# Nanobody variants against a Listeria PTS sugar transporter subunit IIA

Target, PTS sugar transporter subunit IIA from Listeria: MRDLLIVTHGKFGEELIKSAAMIIGENESIHAISLMPEEGPTDLQQKIEQLIDQKPTLKDAIVMADLLGGTPCNVLLRMMDDHPNWAVYSGVNLPMILSFVNQQFLESEEDRIMADGKEGIVDIRVLKTSLLMDEDE

Starting nanobody, numbered sequentially along the chain: QVQLVESGGGLVQAGGTLKLSCAASGSISRMQVMAWYRQAPGKQRELVASIFIAGYKNYADSVKGRFTISKDNAENTLYLRMNSLKPEDTAVYYCKAIRQIDGKLIDYWGQGTQVTVSS

Predicted structure:
């Protein structure tokens, strides 16, 4: 079973983990690394490397960054050469984290993270209409 | 393609209890919402209760405190426990599931199960 590493501008990843815990409980397999305002790409890479040294399971992690083209994502792109078993996604959201946890629970080999992330974004006005619709439609 | 089959309906006296089941032919873990509807003769179908993918629940005012919606992802089954039944709860009860595939919401409906509450 792979661990999850979330790498973001600021503490966004840390707060996503806390929010996920409110829904599905604490999960020791989920980690976050934050790029703080005073830090650059080298600082971020060093923080990631230090965490991997402490938690070697992250050598084969599922990795989620916040923004395609942002510093977290670009640092991860450079590090992928040394981590060929990483699965890396941008645009992290709560449905993607819940998808990771569901894969752990079901012991599924199918990677649904990108699909579940996209499917978790719903125009609630449309959903509300569908829910309140009956045979008049 | 997911098929939904309701069971557990029947005749019960006022004040009684029934538990409806909705068995899905496939995984329900990715359904954005599952819901129970009911339709009494000559009336429009109405939403009774819903449960969202993350477990949050909503109820119609007419059933709050009496009905409980729940689901079991491992059994691929949605439930409705109905307590303190009243004659006005008499209806055909339908299971619905909604999934988003490729940006579109897809509805799945069961065939319904009759609930009759006698005075």
């Amino acid at each position: 079973m792979r661990d999850l590493l979330i790498v973001t501008h600021g503490k966004f990843g840390e707060e996503l983990i806390k929010s996920a815990a409110m829904i599905i409980g604490e999960n020791e397999s989920i980690h976050a690394i934050s790029l703080m305002p005073e830090e650059g790409p080298t600082d971020l890479q060093q923080k990631i490397e230090q965490l991997i040294d402490q938690k070697p399971t992250l050598k084969d992690a599922i990795v989620m960054a916040d923004l395609l083209g942002g510093t977290p994502c670009n640092v991860l792109l450079r590090m992928m050469d040394d981590h060929p078993n990483w699965a890396v996604y941008s645009g992290v959201n709560l449905p993607m984290i819940l998808s990771f946890v569901n894969q752990q629970f079901l012991e599924s080999e199918e990677d649904r993270i990108m699909a579940d992330g996209k499917e978790g974004i719903v125009d609630i006005r449309v959903l509300k209409t569908s829910l309140l619709m009956d045979e008049d439609e | 393609q997911v098929q939904l089959v309701e069971s557990g309906g029947g005749l019960v006296q006022a004040g009684g209890t029934l538990k409806l089941s909705c068995a899905a032919s496939g995984s329900i873990s990715r359904m954005q919402v599952m819901a129970w509807y009911r339709q009494a003769p000559g009336k429009q179908r109405e939403l009774v209760a819903s449960i969202f993918i993350a477990g949050y629940k909503n109820y119609a005012d007419s059933v709050k405190g009496r009905f409980t919606i729940s689901k079991d992802n491992a059994e691929n089954t949605l439930y409705l426990r109905m307590n303190s039944l009243k004659p006005e709860d008499t209806a055909v009860y339908y299971c619905k599931a909604i999934r988003q595939i490729d940006g579109k919401l897809i509805d799945y409906w069961g065939q319904g199960t009759q609930v009759t509450v006698s005075s």

All structures and outcomes here are computed predictions, not measurements.

1. How does F52R+A54T+L105Y, spanning CDR2 and CDR3, compare with the starting design? Prediction: it ranks far lower. In the starting design, Leu105 rests against the target's Val126 and Leu127, Phe52 grazes Leu127 and Leu131, and Ala54 has no steady partner. Arginine may suit this hydrophobic surface poorly, but the variant has no reliable pose in which to check.

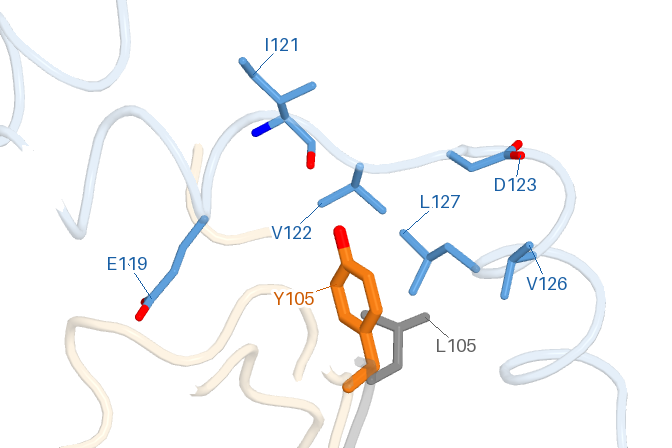
L105Y laid onto the starting pose near target Val122, Val126 and Leu127, with the old side chain gray, the new one orange and target residues blue. Dashes in these pictures mark polar contacts in a single prediction; the text counts only contacts that most of the models share.

2. What does F52V+R99F do in the same loops? Prediction: the modelled interface deteriorates sharply, with no dependable placement. The binder's Arg99 forms a salt bridge with target Glu119, despite lying near the like-charged Arg112. Phenylalanine cannot form that bridge, though the smaller side chain at 52 may also contribute.

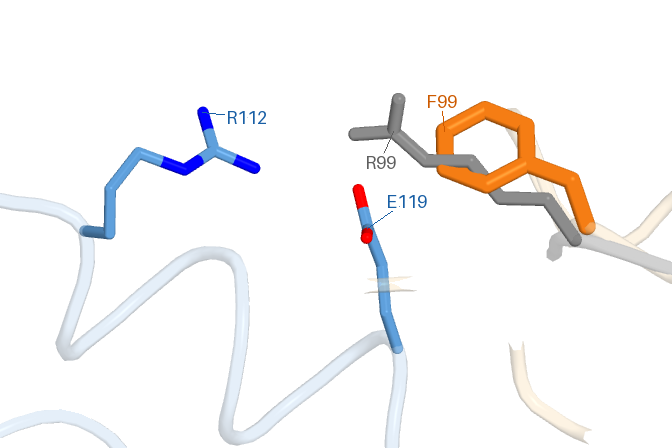
R99F with target Arg112 and Glu119.

3. How does Q100N in CDR3 fare? Prediction: it ranks far higher and becomes the incumbent. Like glutamine, Asn100 hydrogen-bonds to the target backbone at Glu119 and Ile121 and contacts Val122, but it also packs against Glu119. The shorter amide probably fits more snugly. The gain comes even though binder Arg30 loses its salt bridge to target Asp116.

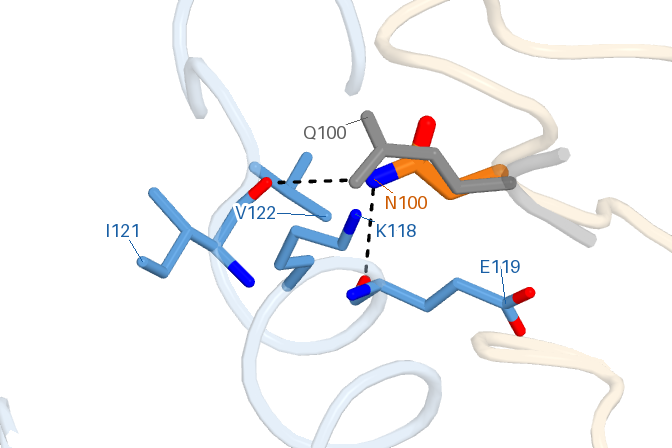
Q100N with target Glu119, Ile121 and Val122.

4. What follows from I53K+Y56F+D107N, in CDR2 and CDR3? Prediction: the modelled interface improves, and all three substitutions carry forward. Where Ile53 had no steady contact, Lys53 pairs with target Asp116. Phe56 settles against target Ile23, which tyrosine only brushed. Asn107 keeps the hydrogen bond to target Ser130 without placing a negative charge near Asp134, although binder Tyr37 stops packing there. Each substitution plausibly helps, but none is tested alone.

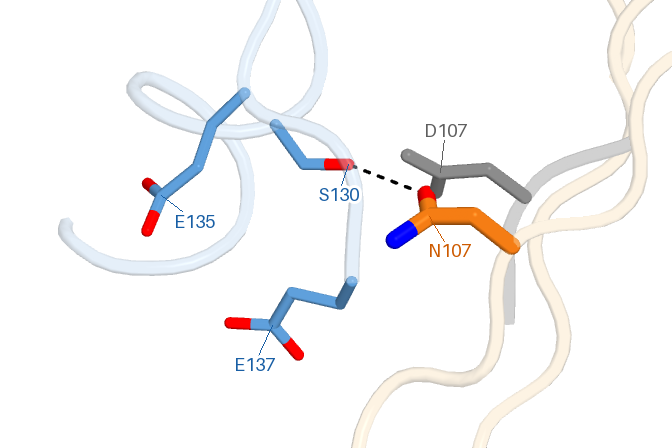
D107N with target Ser130, Glu135 and Glu137.

5. Where does F56W+N100Y+N107K, again in CDR2 and CDR3, rank? Prediction: far below the incumbent, without a credible pose. Larger side chains replace those meeting target Ile23, the Glu119 and Ile121 backbone, and Ser130. Losing the compact amide at 100 is a likely cause, though the effects cannot be separated.

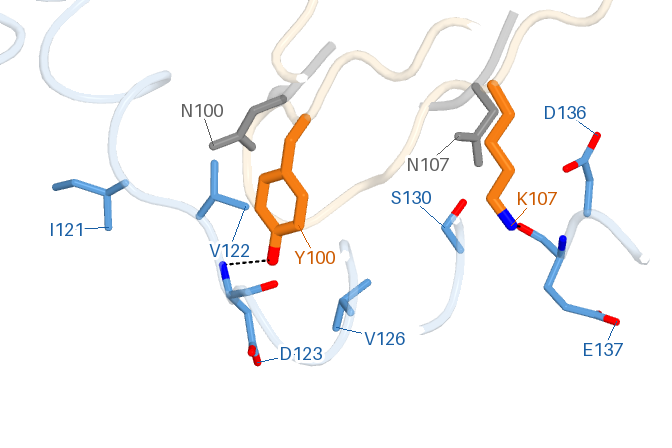
N100Y+N107K with target Ile121, Val122, Ser130 and Asp136.

6. What do the aromatic side chains of A54W+L105F do? Prediction: the ranking is about the same, so the incumbent stays. Trp54 in CDR2 lies against target Leu98, Ser99 and Asn102, whereas alanine only skimmed Leu98. Phe105 in CDR3 covers target Val122, Val126 and Leu127 as leucine did, while binder Asn100 loses its packing on Glu119. The added bulk is accommodated without net benefit.

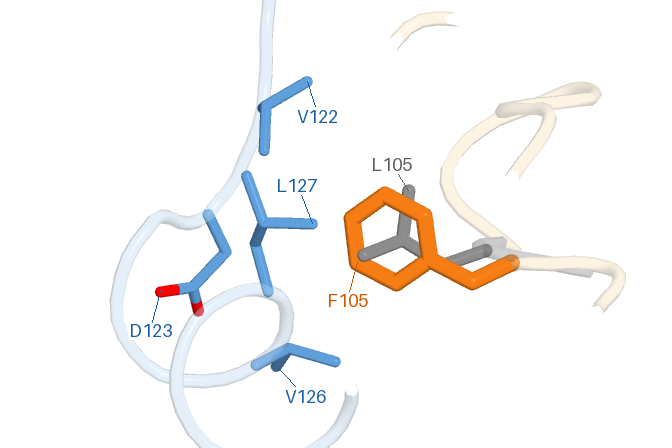
L105F with target Val122, Val126 and Leu127.

7. How does N100D in CDR3 compare? Prediction: binding is expected to be much weaker. Asp100 loses the hydrogen bonds to the target backbone and only grazes Ile121 and Val122. Aspartate has asparagine's shape, but it cannot donate a side-chain hydrogen bond and brings negative charge near target Glu119, which probably explains the drop. Binder Leu105 also leaves Val122, and new contacts elsewhere, including a salt bridge from binder Lys53 to Glu119, do not compensate.

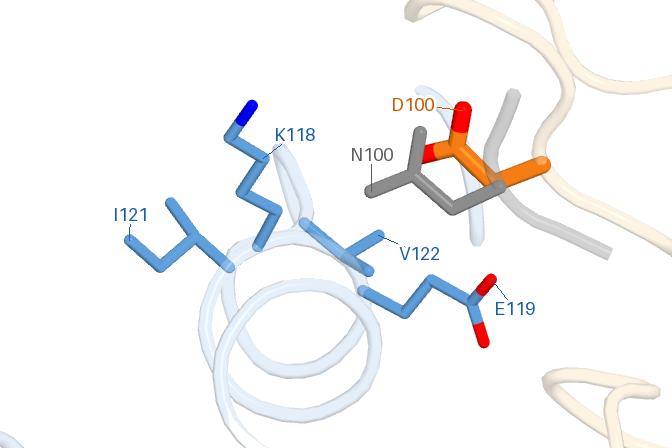
N100D with target Glu119, Ile121 and Val122.

8. What is the effect of F56L+I98R+R99Q, across CDR2 and CDR3? Prediction: the variant underperforms badly in silico, and its placement is uncertain. In the incumbent, Ile98 sits on target Leu127 and Leu131, Arg99 pairs with Glu119, and Phe56 meets Ile23. Putting a charge on the leucines, removing the salt bridge and shrinking the Ile23 contact could each be costly.

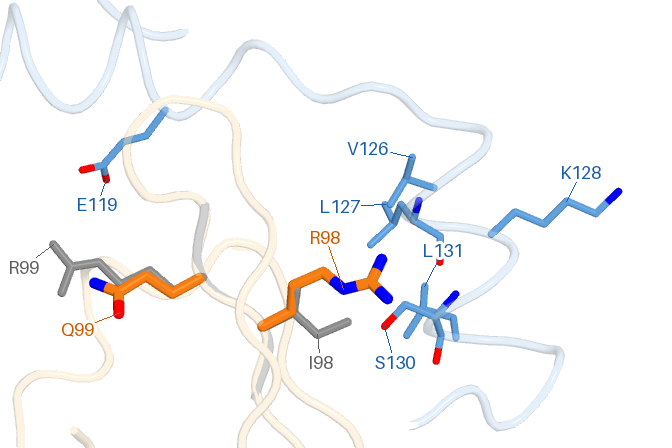
I98R+R99Q laid onto the incumbent's pose near target Glu119, Leu127 and Leu131.

9. How does R30S+N107D, in CDR1 and CDR3, perform? Prediction: it ranks lower. The incumbent's Arg30 pairs with target Glu110 and packs against Arg112 despite their like charges, whereas serine makes only glancing contact with Arg112 and Glu119. Asp107 still hydrogen-bonds to target Ser130 but restores a negative charge near the acidic tail. Either substitution could account for the decline.

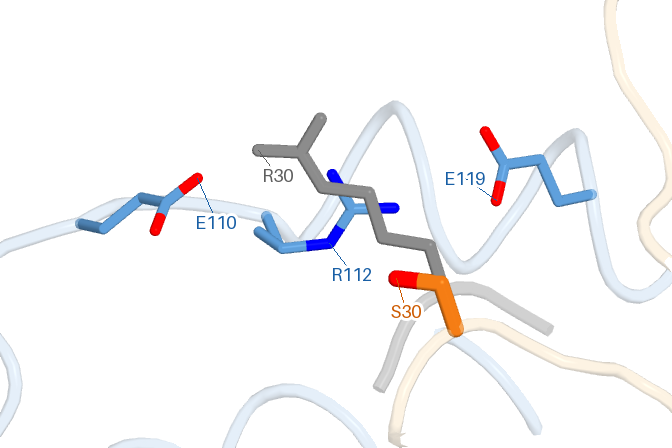
R30S with target Glu110, Arg112 and Glu119.

10. What happens with K53Y+I98L+N107G, in CDR2 and CDR3? Prediction: the modelled interface deteriorates. Tyr53 trades the salt bridge with target Asp116 for hydrogen bonds to Asp116 and Asn102. Leu98 of the binder contacts target Ser130 and Leu131, leaving Leu127, and Gly107 gives up the hydrogen bond to Ser130. The cost may be shared among these changes.

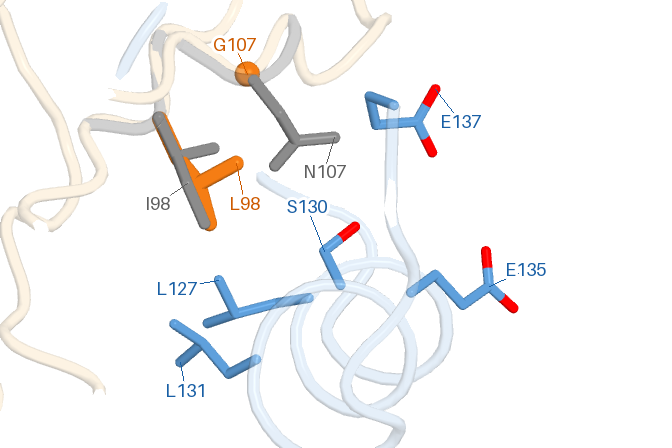
I98L+N107G with target Leu127, Ser130 and Leu131.

11. How does R30D+F52G+F56K, in CDR1 and CDR2, fare? Prediction: it ranks far lower, and no trustworthy pose emerges. Aspartate reverses the charge that paired with target Glu110, glycine removes the ring beside Leu127, and lysine replaces the hydrophobic partner of Ile23. All are plausible liabilities, but their individual weight is unknown.

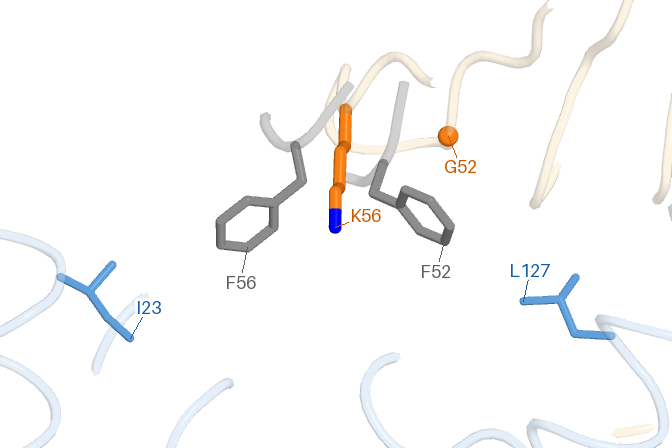
F56K+F52G with target Ile23 and Leu127.

12. What does R30V+F52Y do in those two loops? Prediction: it outperforms the incumbent in silico and takes its place. Val30 gives up the salt bridge to target Glu110 but packs against Arg112 without charge repulsion. Serine also removed that charge yet hardly made contact, so retaining the packing may matter. Tyr52 lightly touches target Leu131 as well as Leu127. Neither substitution can be credited alone.

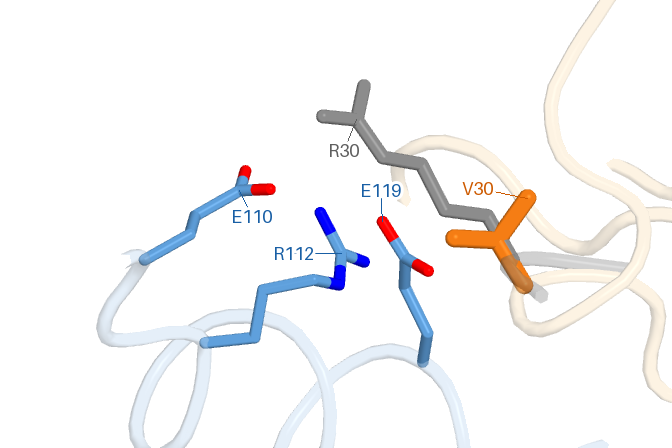
R30V with target Glu110, Arg112 and Glu119.

13. Where does K96R, at the base of CDR3, rank? Prediction: about level with the incumbent, which is retained. Arginine keeps lysine's hydrogen bond to the target's Ser130 backbone and adds one to its side chain. That gain may be offset by binder Asn100 and Leu105 losing their packing on target Glu119 and Val122, respectively.

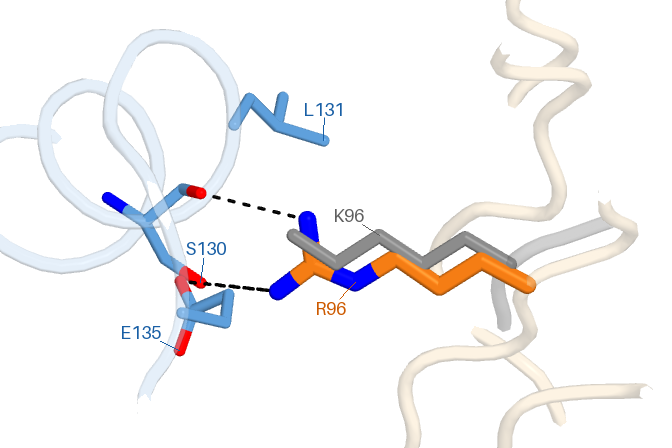
K96R with target Ser130, Leu131 and Glu135.

14. How does L105I in CDR3 compare? Prediction: expected binding is essentially unchanged, and leucine stays. Isoleucine contacts only Val126 of the target's Val122, Val126 and Leu127 patch. Binder Gln32 picks up Val122, perhaps compensating, while Asn100 no longer packs on Glu119. Position 105 seems to tolerate different hydrophobic shapes.

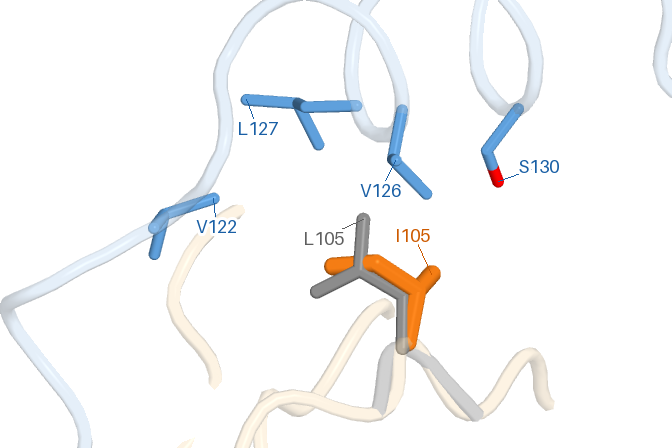
L105I with target Val122, Val126 and Leu127.

15. What follows from I106V in CDR3? Prediction: the ranking hardly moves, so the incumbent stands. Neither side chain makes steady contact with the target, which probably explains why trimming it matters so little.

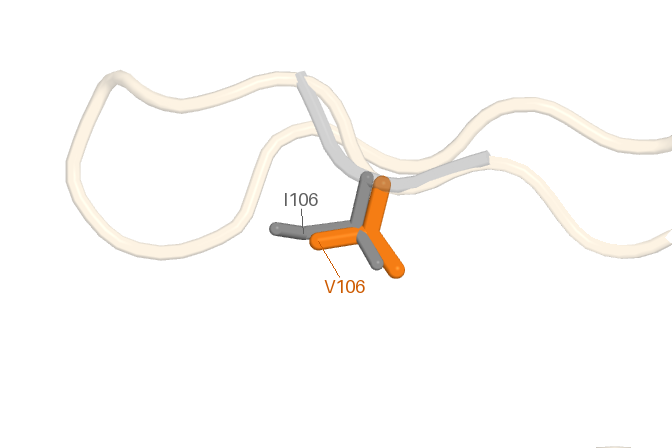
I106V, with no target residue close enough to draw.

The best design overall is variant 12, which carries R30V+F52Y+I53K+Y56F+Q100N+D107N. It ranks far above the start and has a confidently predicted interface.

Final sequence: QVQLVESGGGLVQAGGTLKLSCAASGSISVMQVMAWYRQAPGKQRELVASIYKAGFKNYADSVKGRFTISKDNAENTLYLRMNSLKPEDTAVYYCKAIRNIDGKLINYWGQGTQVTVSS

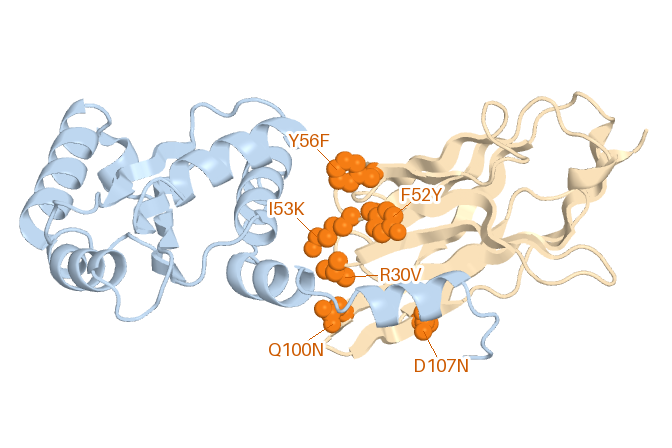
The final complex, with the target pale blue, the binder pale orange and side chains that differ from the start as orange spheres.

Against this target, the predictions most clearly favor a short, neutral amide at binder position 100, hydrogen-bonding to the target's Glu119 and Ile121 backbone. Asparagine ranks far above both glutamine and aspartate. Hydrophobic side chains at binder positions 33, 98 and 105 cover the target's Val122, Val126, Leu127 and Leu131, with some freedom of shape at 105. The binder's Gln32, Tyr37 and Lys96 add backbone hydrogen bonds at target Glu119, Leu131 and Ser130, respectively.

Around this core, the favored design places positive charges against target acids: Lys53 with Asp116, Arg99 with Glu119, and Arg45 with Asp134. It also has valine at 30 against target Arg112, phenylalanine at 56 against Ile23, an aromatic ring at 52 and a neutral amide at 107, although these preferences rest on combined substitutions.

The predictions argue most firmly against aspartate at 100. More tentatively, they disfavor a bulky ring there, charges at 52, 56 or 98, and the loss of Arg99. Extra contacts alone, such as those of Trp54 or Arg96, do not ensure stronger predicted binding.